The binder covers a largely hydrophobic surface of its target, a lysozyme inhibitor LprI-like N-terminal domain-containing protein. At the outset this surface takes in leucines and phenylalanines near the start of the chain, and a group of methionines bordered by aspartates.

The target sequence is: MRSSTLLLFAFFAIPFCVFSQEESEKHPIDIALDNCMDKNPSTQGMVGCLDAAYKKWDAELNKNYKALSGKMDATQKAALLAAQRKWIEYRDLEFKAQTSVYVTLQGTMYQPMAISDRVEVVKKRALDLKGYLDLLEMK

The starting design, a 73-residue minibinder with three helices, is: SEEEIEAALRRFIEKAMKITKKHVGDAGENIVGYYMIKSKAKEYLEAAEKAPPEEYEKIEEKLLKEFESGFLN

Predicted starting complex, target first:
């Protein structure tokens, strides 16, 4: 067993490696992010990878919202629109709150960490909307 | 031996995880923390494979210092 194989076995012992490995299927956006981060682990490399992932999740959110809305009647659409407007307000305030924490921190690694936190906010909403869409598509 | 390298690599990763937790707590349990540790662990493994076991601690100390500097500067 050489460098790559030994490193792989060692990482199976790291607890936080389970944050995505317990799932049977990864989202294509997560796969692309993992591949980018593995190849570009410098600070600016990670920043670039996470910026790309943010854009992809934002697009995915918009796609899921449109598809979900398209399956709804007028009453349902009004409720979804109201929720989405409040979520946008929440998003903007959450990003401001996160920035207020990160500006107090020194170190080069806090820059990609800040972007990663923003990606997670958008990713969660995209997946929540997808879940509602899946329910409607089953019946 | 590969057994010595494997044990040294596990110790290195455990120490890097402790450093991450010291600076960012549970917030460091994310993709950035994962790839920071993985990248530095790869550096350690490559160096340890080319060094005798008595040098593992010196290599470890150097690379953990570099790793921790990402949280300080």
């Amino acid at each position: 067993m050489r460098s790559s194989t030994l490193l792989l076995f060692a990482f199976f012992a790291i607890p936080f490696c389970v944050f995505s490995q317990e799932e049977s299927e990864k989202h294509p956006i997560d796969i692309a992010l993992d591949n980018c981060m593995d190849k570009n682990p410098s600070t600016q490399g990670m920043v670039g990878c996470l910026d790309a992932a943010y854009k992809k999740w934002d697009a995915e959110l918009n796609k899921n919202y449109k598809a979900l809305s398209g399956k709804m009647d007028a009453t349902q659409k009004a409720a979804l629109l109201a929720a989405q407007r409040k979520w946008i307000e929440y998003r903007d305030l959450e990003f401001k709150a996160q920035t207020s924490v990160y500006v107090t921190l020194q170190g080069t690694m806090y820059q990609p960490m800040a972007i990663s936190d923003r990606v997670e906010v958008v990713k969660k909403r995209a997946l929540d909307l997808k879940g509602y869409l899946d329910l409607l598509e089953m019946k | 031996s590969e057994e010595e390298i494997e044990a040294a690599l596990r110790r290195f990763i455990e120490k890097a995880m402790k450093i991450t937790k010291k600076h960012v707590g549970d917030a460091g349990e994310n993709i950035v923390g994962y790839y920071m540790i993985k990248s530095k662990a790869k550096e350690y493994l490559e160096a340890a494979e080319k060094a005798p076991p008595e040098e593992y601690e010196k290599i470890e100390e150097k690379l953990l210092k570099e790793f921790e500097s990402g949280f300080l500067n």

Every structure and outcome here is a prediction, and none rests on a binding measurement. Each round applies mutations to the best design so far, so a mutated residue always belongs to the binder.

What happens on changing Tyr34 to Thr, in helix 2, where the ring rests against target Phe11, Phe16 and Cys17?

The modelled interface deteriorates, and Tyr34 stays. Threonine only grazes target Val18, and binder Lys42 loses contact with target Leu7. A short, polar side chain probably cannot cover this hydrophobic patch as the ring does.

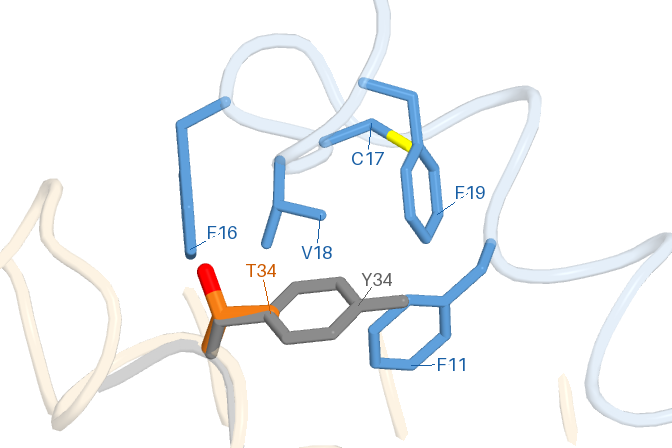
Tyr34 to Thr near target Phe11, Phe16, Cys17 and Val18, with the old side chain gray, the new one orange and target residues blue. These views use one predicted model apiece and draw its polar contacts as dashes; the text counts only contacts that most of the models share.

Binder Glu2, in helix 1, brushes target Met1 and Arg2, while Asn30, in the following loop, brushes target Met113. How do Glu2 to Ile and Asn30 to Leu fare together?

The pair is far inferior by the score and is discarded. The binder can no longer be placed reliably, so no new contacts explain the result. Both mutations trade polar groups for hydrocarbon, and either could be responsible.

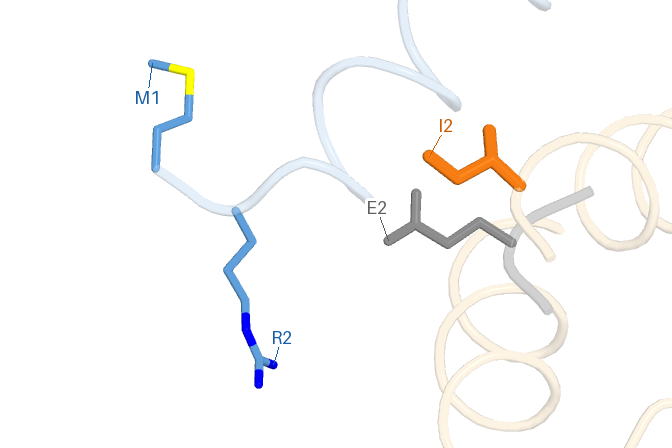
Glu2 to Ile, with target Met1 and Arg2.

In helix 3, the backbone of binder Gly70 hydrogen-bonds to the backbone of target Thr108 and Met109. What does Gly70 to Tyr do?

Predicted binding is about the same, and glycine stays. Tyrosine keeps those bonds and adds no steady contact, which suggests that its ring contributes little.

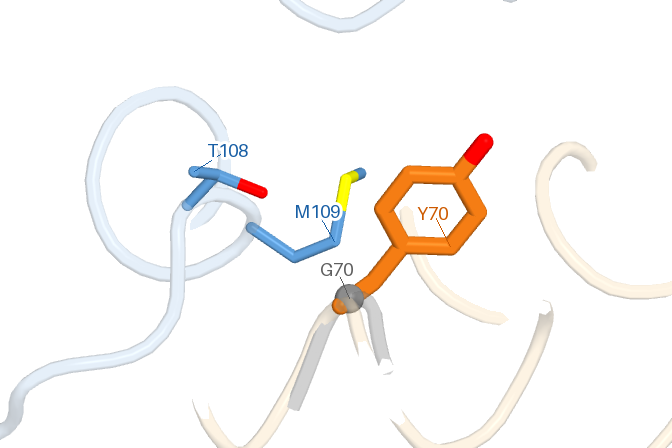
Gly70 to Tyr, with target Thr108 and Met109.

What follows from Tyr35 to Arg with Leu45 to Gln, both in helix 2? The tyrosine hydrogen-bonds to target Asp34 and lies against Asp34, Met37 and Asp38, while the leucine touches target Ser3 and Leu6.

The pair is predicted to impair binding greatly and is dropped. No trustworthy bound arrangement emerges. Lost packing at either site could be the cause, but the two cannot be separated.

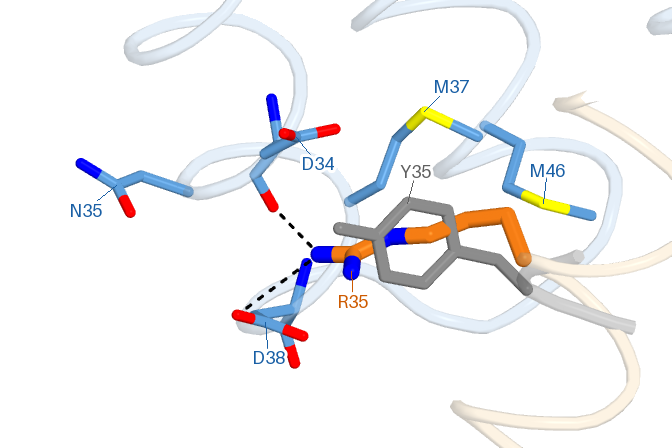
Tyr35 to Arg, with target Asp34, Met37 and Asp38.

Binder Ala27, in the loop, makes only glancing contact with target Met113. What comes of Ala27 to Arg?

The modelled interface improves, and Arg27 is carried forward. It forms a salt bridge with target Asp117 and a hydrogen bond with target Tyr102, although binder Glu49 loses its bond to target Ser3. The long, positive side chain probably helps by reaching polar partners that alanine cannot.

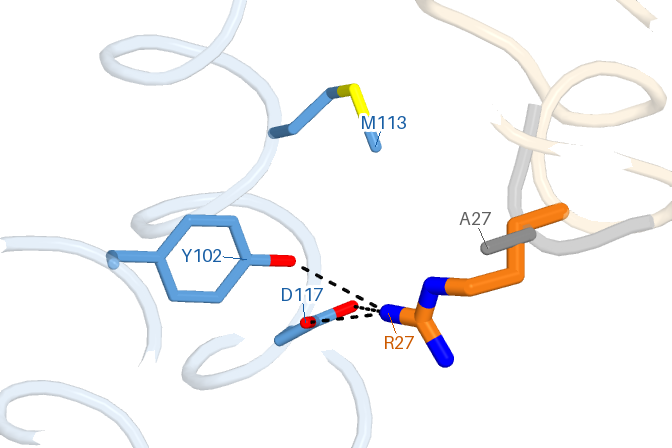
Ala27 to Arg, with target Tyr102, Met113 and Asp117.

How does the design respond to Met17 to Gln, in helix 1, where the methionine leans on target Ile14?

It is roughly level by the score, so Met17 remains. Glutamine finds no lasting partner, suggesting that this hydrophobic contact matters little.

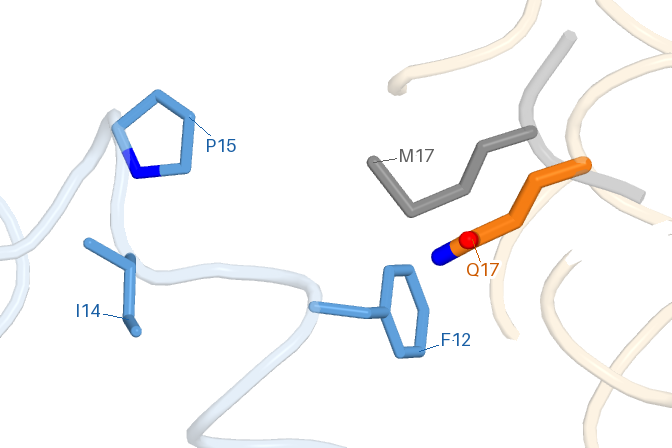
Met17 to Gln, with target Phe12, Ile14 and Pro15.

Binder Tyr34 now sits against target Phe11, Phe16 and Phe19, and binder Leu72, in helix 3, skims target Gln106 and Gly107. What is the effect of Tyr34 to Leu with Leu72 to Asp?

The modelled interface deteriorates sharply, and neither is kept. Leu34 holds no steady contact, while Asp72 skims the same residues as before. The binder shifts, and its Tyr35, Lys38 and Ser39 lose packing against target Asp34, Phe11 and Pro41, respectively. Removing the ring may hurt, as with threonine, but so may the new charge.

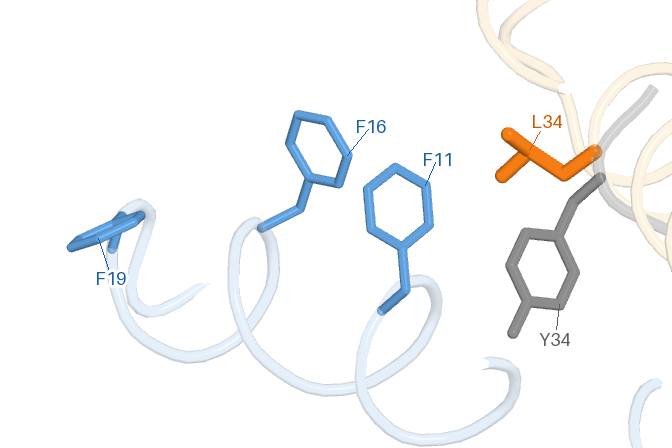
Tyr34 to Leu, with target Phe11, Phe16 and Phe19.

What about Leu9 to Trp, in helix 1, with Ile31 to Phe, in helix 2? The leucine contacts target Leu6, Leu7 and Ala10, and the isoleucine contacts target Leu33 and Met37.

This design is inferior by the score and is set aside. Phe31 keeps both partners and adds target Leu50, but Trp9 settles on none. As the binder moves, its Phe67 gains target Met109, while its Ile13 and Lys38 lose hydrophobic contacts. One or both rings may be too bulky for the previous fit.

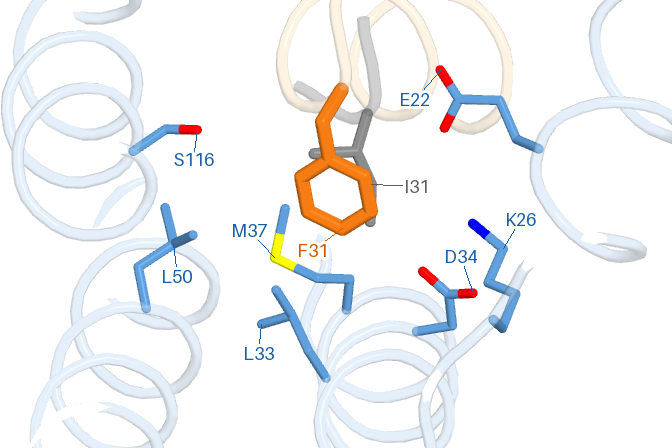
Ile31 to Phe, with target Leu33, Met37 and Leu50.

Binder Gly70 still pairs with the backbone of target Thr108 and Met109. What does Gly70 to Leu bring?

Predicted binding hardly changes, and the mutation is not adopted. Leucine preserves the pairing and rests against target Met109. Binder Ile37 also gains contact with target Phe16, and binder Glu49 bonds to target Ser3 again. The contacts do not explain why these additions bring no clear benefit.

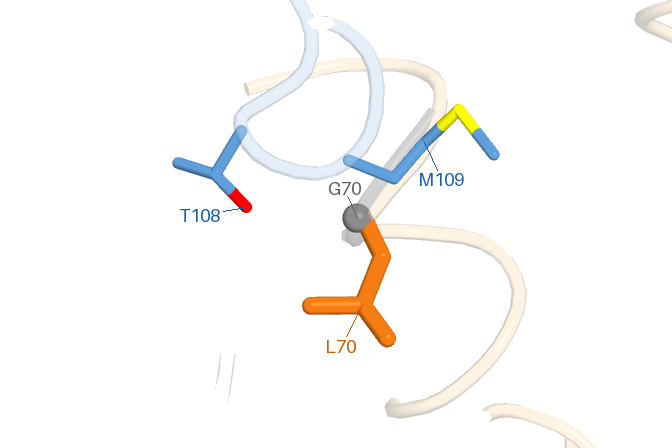
Gly70 to Leu, with target Thr108 and Met109.

Near the start of helix 2, binder Gly33 has no consistent contact with the target. How does Gly33 to Pro turn out?

It is predicted to improve binding and joins Arg27 in the best design so far. Proline lies against target Met113, and the binder repositions, its Ile13 leaving target Ile14 and its Lys38 leaving target Phe11. Proline is often tolerated in the first turn of a helix, where it may stiffen the backbone while supplying a compact hydrophobic surface.

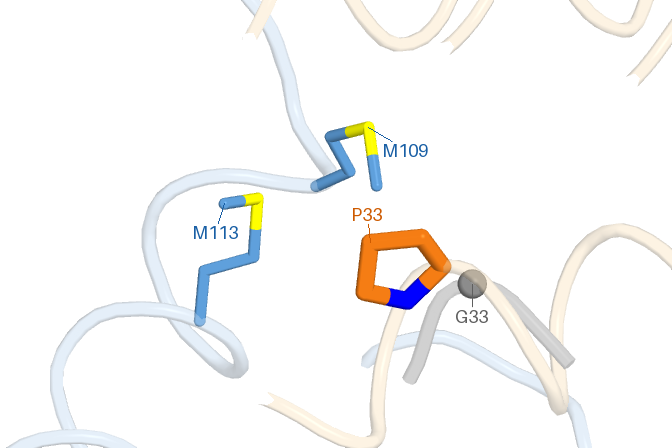
Gly33 to Pro, with target Met109 and Met113.

Binder Asn30 now hydrogen-bonds to target Asp117 and the backbone of target Met113, and both it and Pro33 touch that methionine. What results from Asn30 to Thr with Pro33 to Gln?

The modelled interface deteriorates, so both are rejected. Thr30 has no stable contact and Gln33 only grazes Met113. The shifted binder gains contacts from helix 1 to target Ala10 and Ile14, which apparently cannot offset the losses. Each mutation's share is unknown.

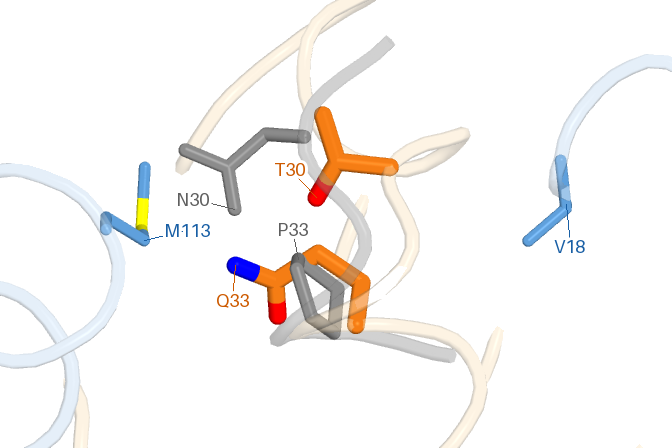
Asn30 to Thr and Pro33 to Gln, with target Val18 and Met113 and the old binder overlaid on the new pose.

What happens with Tyr35 to His and Leu72 to Lys? The tyrosine hydrogen-bonds to target Asp34 and touches Asp34, Met37 and Asp38, while the leucine just reaches target Gln106 and Gly107.

By the score the result is far inferior, and it is discarded. The binder shifts, yet both new residues keep the old contacts, which leaves the drop unexplained. Both rounds that put a charge at position 72 fare badly, though neither isolates it.

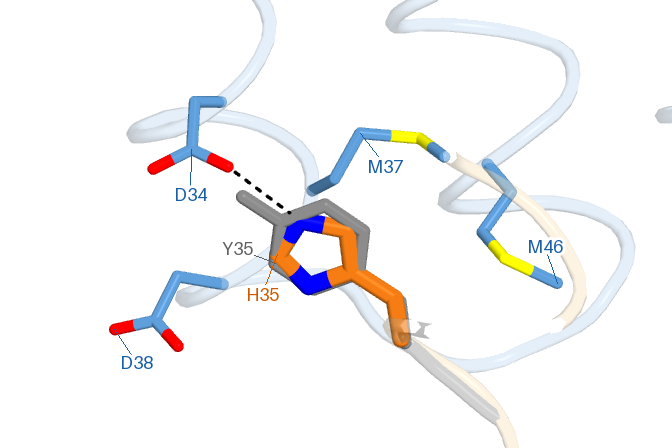
Tyr35 to His, with target Asp34, Met37 and Asp38 and the old binder overlaid on the new pose.

What does Asn30 to His do alone, given the asparagine's hydrogen bonds to target Met113 and Asp117?

The mutation is predicted to impair binding, and Asn30 stays. Histidine makes no steady contact. The small amide probably has a reach and bonding geometry that the ring cannot copy, a reading consistent with the rounds containing leucine and threonine here.

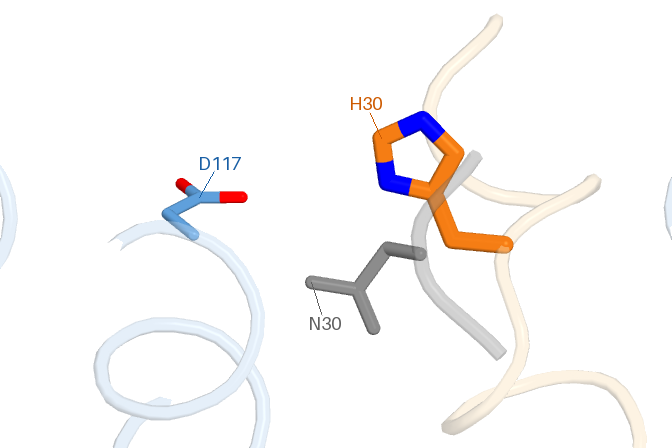
Asn30 to His, with target Asp117 and the old binder overlaid on the new pose.

In helix 3, binder Phe71 lightly touches target Gln106, Gly107 and Tyr110. How does Phe71 to Arg compare?

The two designs are about equal by the score, and Phe71 remains. Arg71 hydrogen-bonds to target Thr43 and the backbone of target Pro41, and its own backbone pairs with target Thr108 and Met109. The binder shifts and gains packing on target Phe11 and Met109, but its Gly70 loses the bond to Met109. The cost of rearranging, and of stripping water from arginine, may cancel the gains.

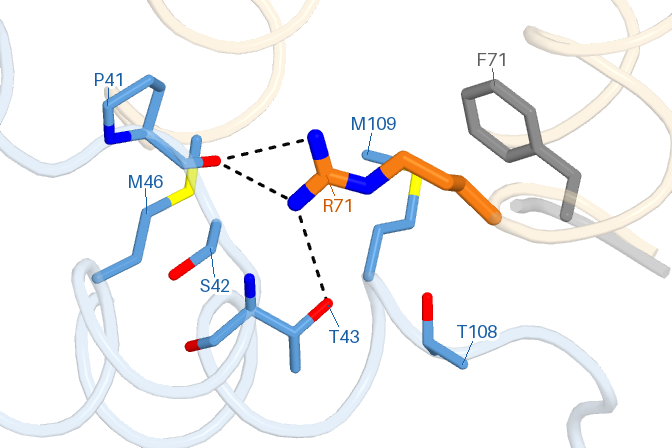
Phe71 to Arg, with target Pro41, Thr43, Thr108 and Met109 and the old binder overlaid on the new pose.

Binder Met36, in helix 2, touches target Met109, and binder Gly70 bonds to the backbone of target Thr108 and Met109. What do Met36 to Phe and Gly70 to Leu do together?

The design is superior by the score, and both are carried forward. Phe36 spans target Thr43, Met46 and Met109, while Leu70 keeps the backbone bonds and also covers Met109. Binder Pro33 and Phe67 close in on that methionine too, and binder Tyr35 replaces Val32 against target Met46. Fuller burial of the methionines is the likely reason. Leu70 alone makes little difference in an earlier design, which points to Phe36 or the combination.

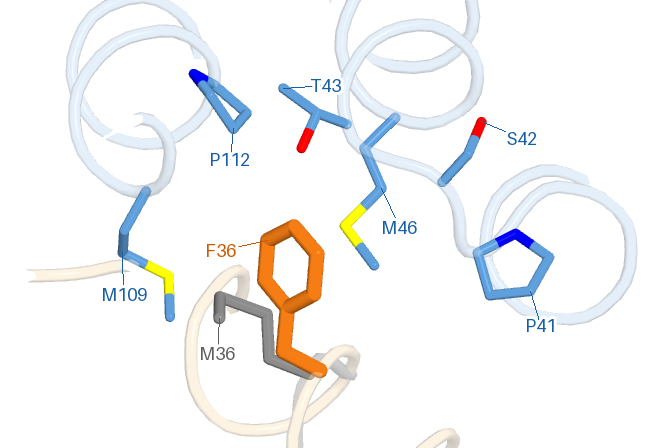
Met36 to Phe, with target Thr43, Met46 and Met109 and the old binder overlaid on the new pose.

What comes of Glu6 to Ile with Tyr35 to His? The glutamate, in helix 1, now lacks a steady partner, while the tyrosine hydrogen-bonds to target Asp34 and lies against Asp34, Met37 and Met46.

The modelled interface holds about level, and neither is adopted. Ile6 meets target Leu6 and Phe9, and binder Ile13 gains target Phe11. His35 keeps the tyrosine's contacts and adds a hydrogen bond to target Asp38. Histidine thus seems tolerable, casting suspicion on Lys72 in the earlier pair, although Ile6 or the changed background could mask a cost.

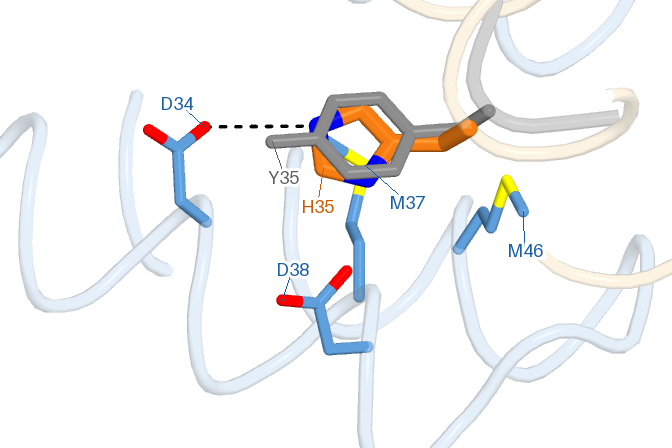
Tyr35 to His, with target Asp34, Met37, Asp38 and Met46.

Binder Pro33 sits against target Met109 and Met113. What follows from Pro33 to Phe?

The modelled interface deteriorates greatly, and proline stays. Phenylalanine touches both methionines, but binder Asn30 loses its hold on target Met113 and Asp117. Gains elsewhere, including a bond from binder Arg27 to target Tyr102 and a salt bridge from binder Glu49 to target Arg2, do not compensate. Extra bulk or lost rigidity probably disturbs the neighbouring loop.

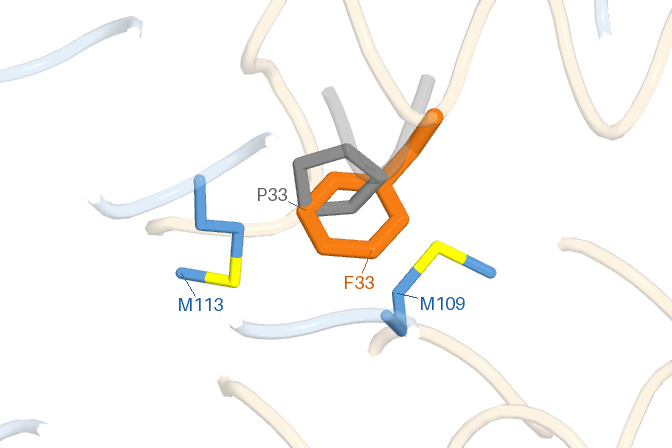
Pro33 to Phe, with target Met109 and Met113.

How does Tyr35 to Met fare, where the ring bonds to target Asp34 and rests on Asp34, Met37 and Met46?

Predicted binding is essentially unchanged, and Tyr35 is retained. Methionine gives up target Asp34 but keeps Met37 and Met46, while binder Ile13 gains target Phe11. The hydrogen bond therefore appears dispensable when the packing is preserved.

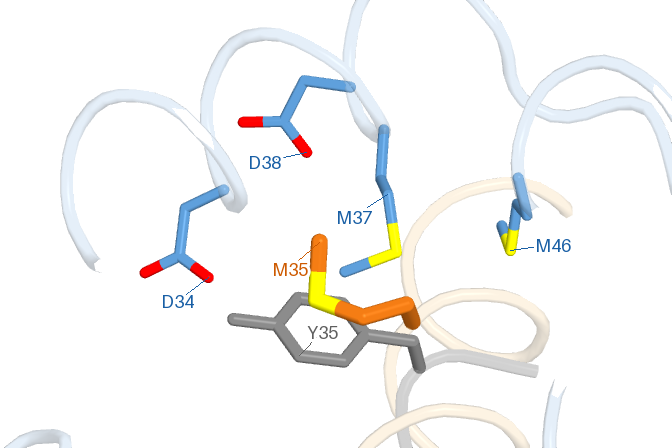
Tyr35 to Met, with target Asp34, Met37 and Met46.

The best design overall carries Ala27 to Arg, Gly33 to Pro, Met36 to Phe and Gly70 to Leu. It is far superior to the starting design by the score, and its interface is predicted with confidence.

Its sequence is: SEEEIEAALRRFIEKAMKITKKHVGDRGENIVPYYFIKSKAKEYLEAAEKAPPEEYEKIEEKLLKEFESLFLN

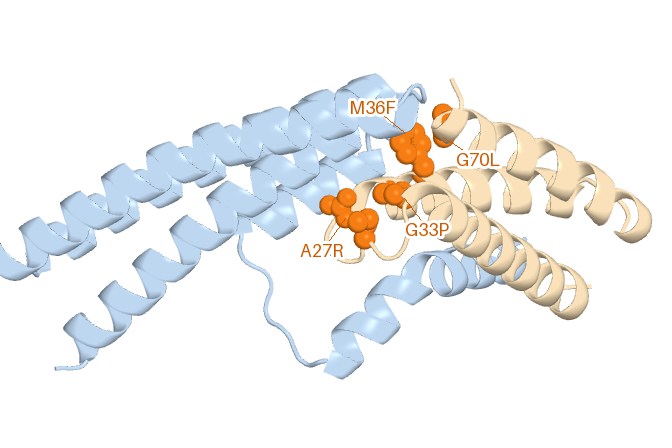
The whole final complex, with the target pale blue, the binder pale orange and the side chains that differ from the start as orange spheres.

The predictions favor a binder that covers target Met46, Met109 and Met113 with hydrophobic side chains. Binder Phe36 and Pro33 lie at the centre, with its Phe67, Leu70 and Phe71 gathered around Met109 and its Val24 and Val32 against Met113. Beside this patch, they favor a long, positive arginine at binder position 27 and a small asparagine amide at 30, both engaging target Asp117. Binder position 70 bonds to target Thr108 and Met109 through its backbone and accepts several side chains. Position 35 appears to accept tyrosine, methionine and perhaps histidine against target Met37 and Met46.

The predictions argue against replacing binder Asn30 or the compact, rigid Pro33, and against removing the ring at 34 where it lies on the target's phenylalanines. With less certainty, because these mutations come only in pairs, they also discourage a charge at binder position 72, arginine at 35, and larger rings at 9 and 31. Extra contacts with the target's N-terminal stretch bring little predicted benefit, so preserving the loop's polar bonds and the packing around the methionines comes first.